Nanobody substitutions against a DUF4926 domain-containing protein

The target was a bacterial DUF4926 domain-containing protein.

Target sequence: MLELYQRVSLNRDFPEHNLKKGDIATLVDLVPHPTDGEDGYVLEVFNAIGESINVIIVPLSTVKPLKPDEILSVRSLIEVKS

Starting nanobody, numbered sequentially along its chain: EVQLVESGGGLVKPGGSLRLSCAASGFTVSDAAMAWFRQAPGKEREFVSAILTRGRTFGADSVKGRFTISRDNAKNSLYLQMNSLRAEDTAVYYCAALGIADGLNWKDYWGQGTLVTVSS

A model of the two together, with the target as the first chain:
């Protein structure tokens, strides 16, 4: 179980949120599933300069803690096409 | 069935105030993370403010100190108090319920939007 307010990374893409595997967010809440589904994490998403740009909910299993053998990198939120 | 219906949009002068309402049905607003988003013409939809199930609130830097999100559990409604409005606040404002259970999955629900125009 991850702790509130720690940074986490996504372990898969969320195209509906314009987020990709490896993107970083802050865990801000846990919402129990009311029936048999997987519980949800509420994530606050920040851009590279620390501005809050989104709030999403994702299943618990789609996030993971950051590891000491990982290095963060930067990607653009807006893809530059040809 | 889950429905969100926004109201309260309109034309307002810069520096003015508006209060947006979002009537929810088909779920209890305190059981979901609720949020306001907005979309100006030619722009992507952007986050405005959220209130979590336990009542903690937060908002985008662009609305800091000017917009306040709240909910009224007795009326099953979400509100956005907008003060010190600026021309750049002109947008369609959407109420959203983040993470309503739909079978085994989480689903987001969106209202139809209410237009706020800030113009002299």

All structures and changes in binding described here came from computation, not measurement.

Round 1 made A101→M and L104→N in the binder's CDR3, and the pair was predicted to be harmless. A101 had rested on target H33 and P34, whereas M101, in a shifted pose, met target F14, E16 and H17 and formed a backbone hydrogen bond with I57. N104 gave up leucine's packing on target D36 and G37. Gains and losses apparently balanced, and the starting design remained the running best.

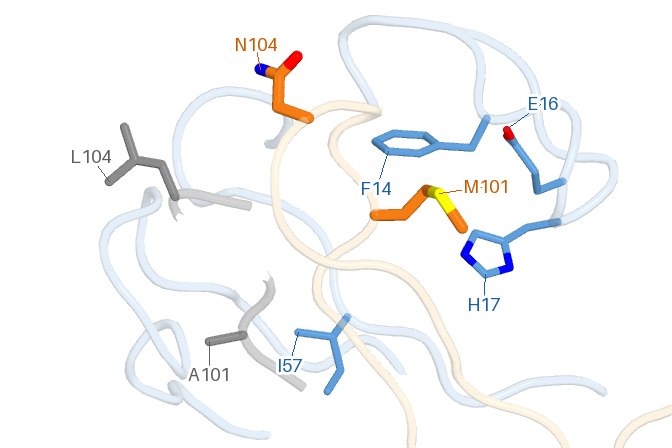
A101→M and L104→N near target F14, E16, H17 and I57, with the old binder laid onto the new pose, old side chains gray, new ones orange and target residues blue. These views use one predicted model apiece and draw its polar contacts as dashes; the text goes by what most predictions agree on, which may be fewer bonds.

Round 2 tried W106→F in CDR3, and predicted affinity held steady. Phenylalanine still lay against target V31, H33, D39, G40 and I57, but lost P32, P59 and the hydrogen bond to the E38 backbone. A smaller aromatic ring seemed sufficient, but W106 stayed.

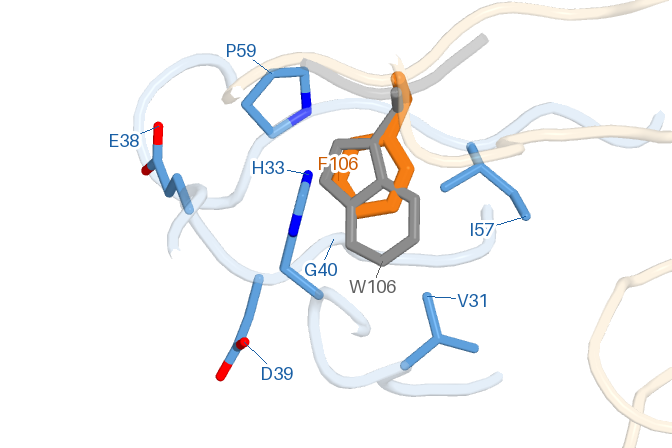
W106→F among target V31, H33, E38, D39, G40, I57 and P59.

In round 3, L98→I with W106→K in CDR3 underperformed the running best in silico. L98 had packed on target V55, but the variant could not be placed reliably, so its contacts were unknown. A flexible, charged lysine may have replaced the broad ring poorly, although neither substitution was tested alone.

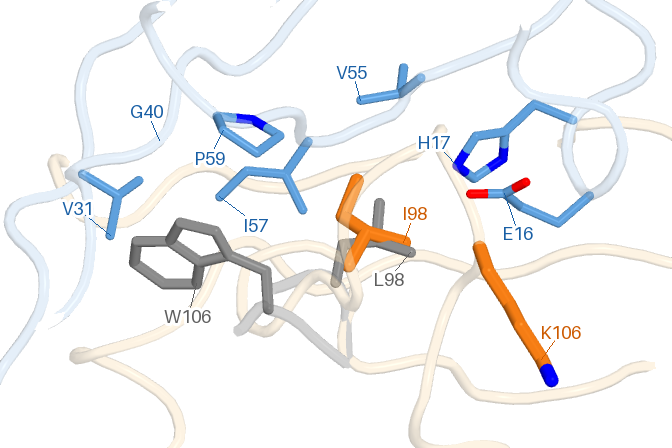
W106→K and L98→I, laid onto the earlier design's pose, near target V31, G40, V55 and I57.

Round 4 paired G59→S in CDR2 with D108→L in CDR3, which the calculation neither favored nor disfavored. Position 59 lost a glancing contact with target S52, and position 108 went from grazing target H17 and I57 to grazing only H17. Both looked peripheral, and neither substitution was kept.

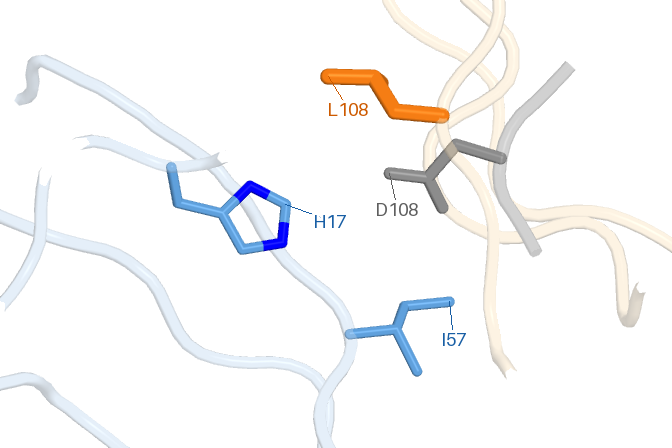
D108→L beside target H17 and I57.

Round 5 tested L98→F alone, and predicted affinity fell sharply. Leucine had sat against target V55, while phenylalanine yielded no dependable pose. The ring may have been too bulky for the space, but there were no contacts to confirm this.

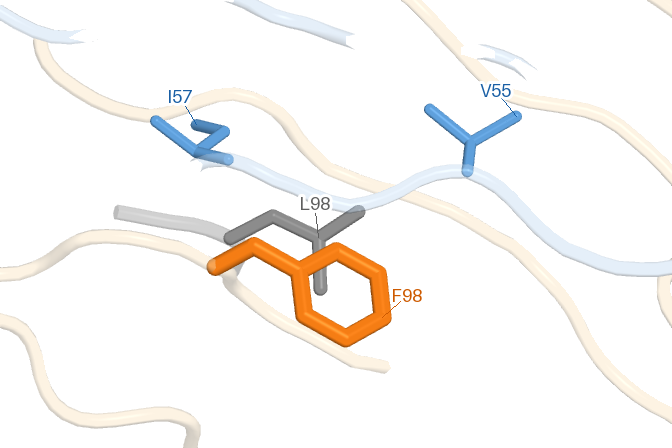
L98→F beside target V55 and I57.

Round 6 combined T53→R in CDR2 with L104→R in CDR3, and predicted affinity rose. T53 had hydrogen-bonded to target D29; R53 formed a salt bridge with it, bonded to the L30 backbone and packed on V31. Where L104 had only rested against the target loop, R104 added a salt bridge to D36 and backbone hydrogen bonds with H33 and D36. Long, positive side chains plausibly suited this acidic stretch, and the variant became the running best.

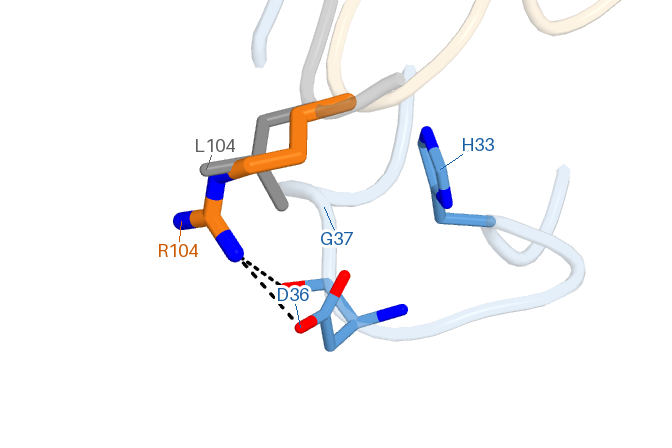
L104→R beside target H33, D36 and G37.

Round 7 introduced R56→N and F58→L in CDR2 along with L98→V, a combination strongly favored by the calculation. N56 only brushed target Y5, on which arginine had packed, and binder R54 gained a hydrogen bond to that tyrosine. L58 kept target E44 but lost V55. V98 lay on target I56 and I57 instead of V55, perhaps because a compact side chain fitted this hydrophobic strand better. No single substitution could be credited, and all three entered the running best.

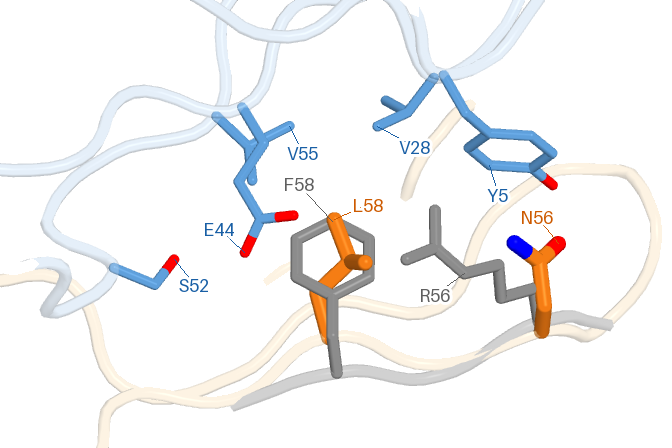
F58→L and R56→N near target Y5, V28, E44, S52 and V55.

Round 8 made the reversal L58→F, which outperformed the running best in silico and was carried forward. The ring reached target V55 as well as E44, and binder A50 also gained contact with V55. This suggested that the gain in round 7 had come from N56, V98 or both, in spite of L58.

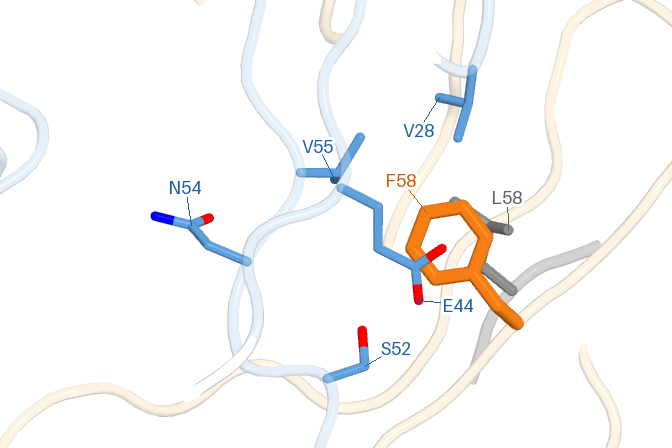
L58→F near target V28, E44, S52, N54 and V55.

In round 9, L52→I in CDR2 was predicted to be harmful. Either isomer packed on target V28. Elsewhere, binder F58 picked up target V28, while binder R104 lost its hydrogen bond to the target D36 backbone. Branching nearer the backbone may have disturbed the fit, but the local contacts did not explain the result.

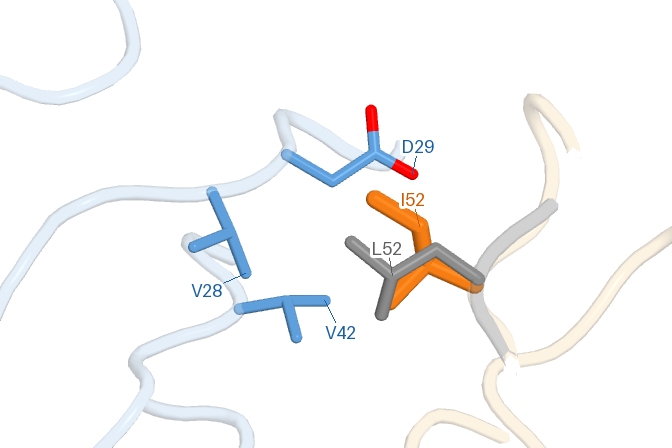
L52→I beside target V28, D29 and V42.

With R53→K in round 10, predicted affinity fell. Lysine kept the charge but merely skimmed target D29, V31 and P32, losing the salt bridge and the hydrogen bond to the L30 backbone. The site seemed to need arginine's reach and its flat guanidinium group, which can donate hydrogen bonds in several directions.

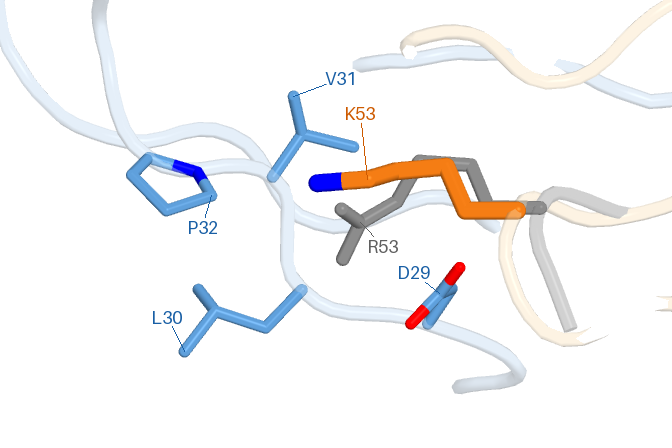
R53→K beside target D29, L30, V31 and P32.

Round 11 joined R54→L in CDR2 to R104→Y, and the calculation disfavored the pair. Position 54 lost only a faint contact with target L4. Y104 retained the backbone hydrogen bond to target H33 and the packing on D36 and G37, but lost the salt bridge and hydrogen bond to D36. That loss was a likely cause, though both substitutions removed positive charge near an acidic target.

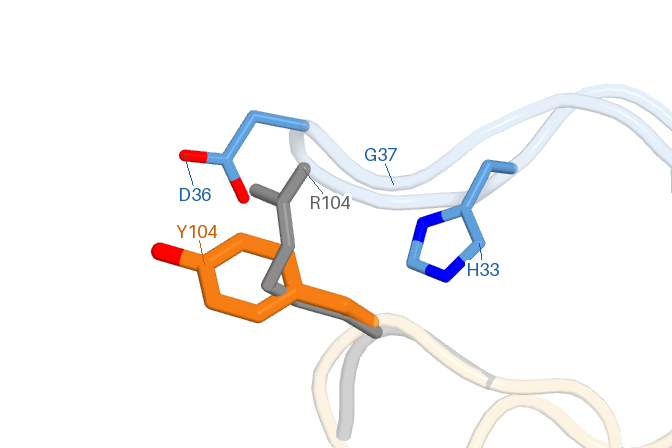
R104→Y beside target H33, D36 and G37.

Round 12 brought L52→Q and F58→T, which together were predicted to be damaging. Q52 traded leucine's packing on target V28 for marginal contact with V28, V42 and V55. T58 hydrogen-bonded to target E44 but no longer reached V55. The new polar bond apparently could not make up for poorer coverage of the valines.

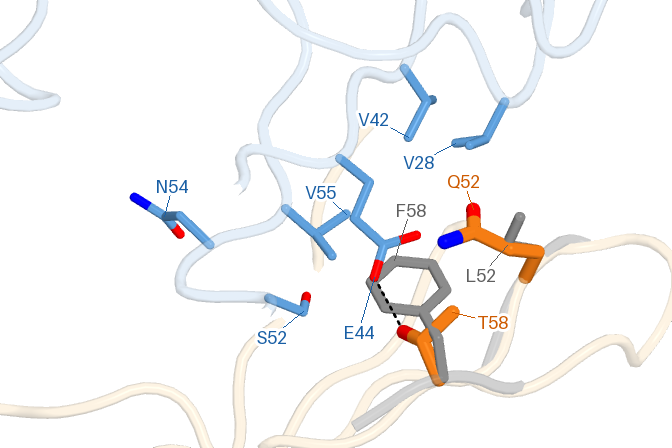
F58→T and L52→Q near target V28, V42, E44 and V55.

In round 13, R53→I underperformed in silico. Isoleucine preserved the packing on target V31 but could not bond to D29 or the L30 backbone. Binder R54 gained a hydrogen bond to the target V28 backbone, which seemingly did not replace the polar contacts of R53.

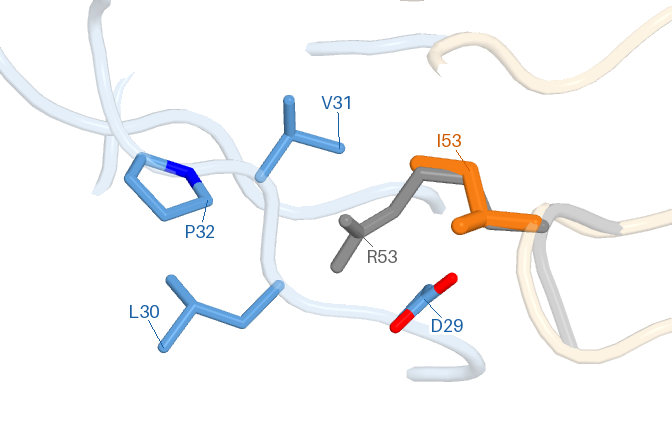
R53→I beside target D29, L30, V31 and P32.

Round 14 altered CDR3 with A101→V, N105→D and W106→Y, and predicted affinity fell steeply. V101 still met target H33 and P34, while D105 lost a light touch on H33. Y106 hydrogen-bonded to the target backbone at G40 as well as E38, but left V31 and P32. Binder R104 also lost its backbone bond to target H33. A disturbed loop or added negative charge near acidic residues might have been responsible, but the effects could not be separated.

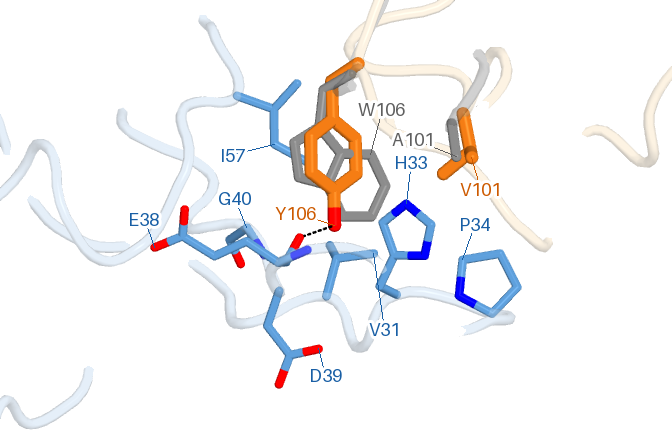
W106→Y and A101→V among target V31, H33, P34, E38, D39, G40 and I57.

Round 15 tested F58→V, which was disfavored by the calculation. Valine stayed against target E44 but fell short of V55, as leucine and threonine had, which suggested that spanning both took the larger ring.

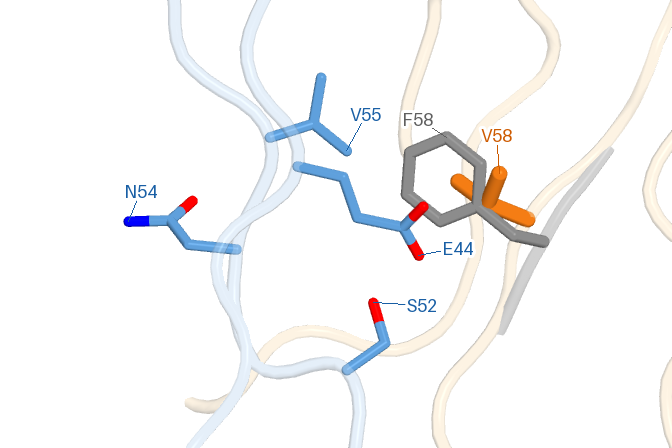
F58→V beside target E44, S52, N54 and V55.

Round 16 combined N56→S, F58→L and G59→Y, and the set was predicted to be harmful. Positions 56 and 59 remained at the fringe of target Y5 and S52, respectively. Binder L58 and A50 both lost target V55, mirroring round 8 and making F58→L the likeliest cause.

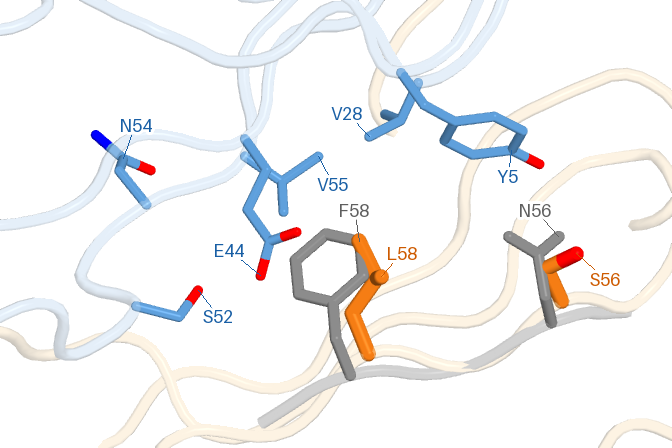
F58→L and N56→S near target Y5, V28, E44 and V55.

The overall best was the design from round 8, which far outperformed the start in silico. It carried T53→R, R56→N, L98→V and L104→R.

Final sequence: EVQLVESGGGLVKPGGSLRLSCAASGFTVSDAAMAWFRQAPGKEREFVSAILRRGNTFGADSVKGRFTISRDNAKNSLYLQMNSLRAEDTAVYYCAAVGIADGRNWKDYWGQGTLVTVSS

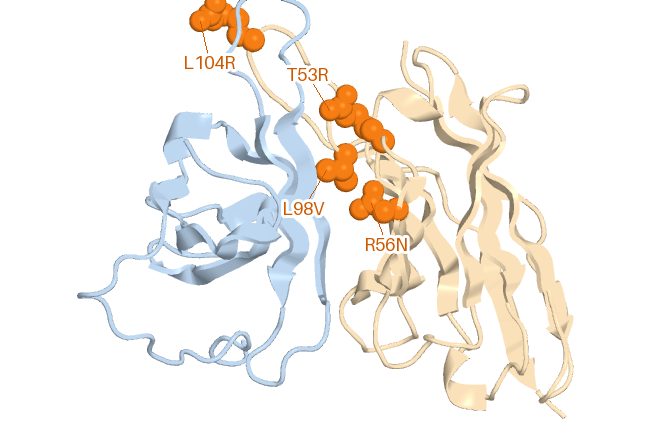
The whole final complex, with the target pale blue, the binder pale orange and side chains that differ from the start as orange spheres.

The predictions favored a binder that met the target's strands with hydrophobic side chains of particular shapes. Binder F47, A50 and F58 gathered around target V55, binder L52 covered target V28, and binder V98 lay on target I56 and I57. Along the acidic stretch they favored arginine at binder position 53, facing target D29, and probably at 104, facing target D36. Binder A101 and G103 held the target loop around H33, beside an aromatic ring at 106, where tryptophan and phenylalanine did about equally well. N56 accompanied the large gain with V98, but its share was unresolved.

The calculations argued against smaller side chains at binder position 58, isoleucine at 52, lysine or isoleucine at 53 and especially phenylalanine at 98. With less certainty, since these came only in combinations, they also disfavored glutamine at 52, tyrosine at 104, lysine at 106, and V101 together with D105 and Y106.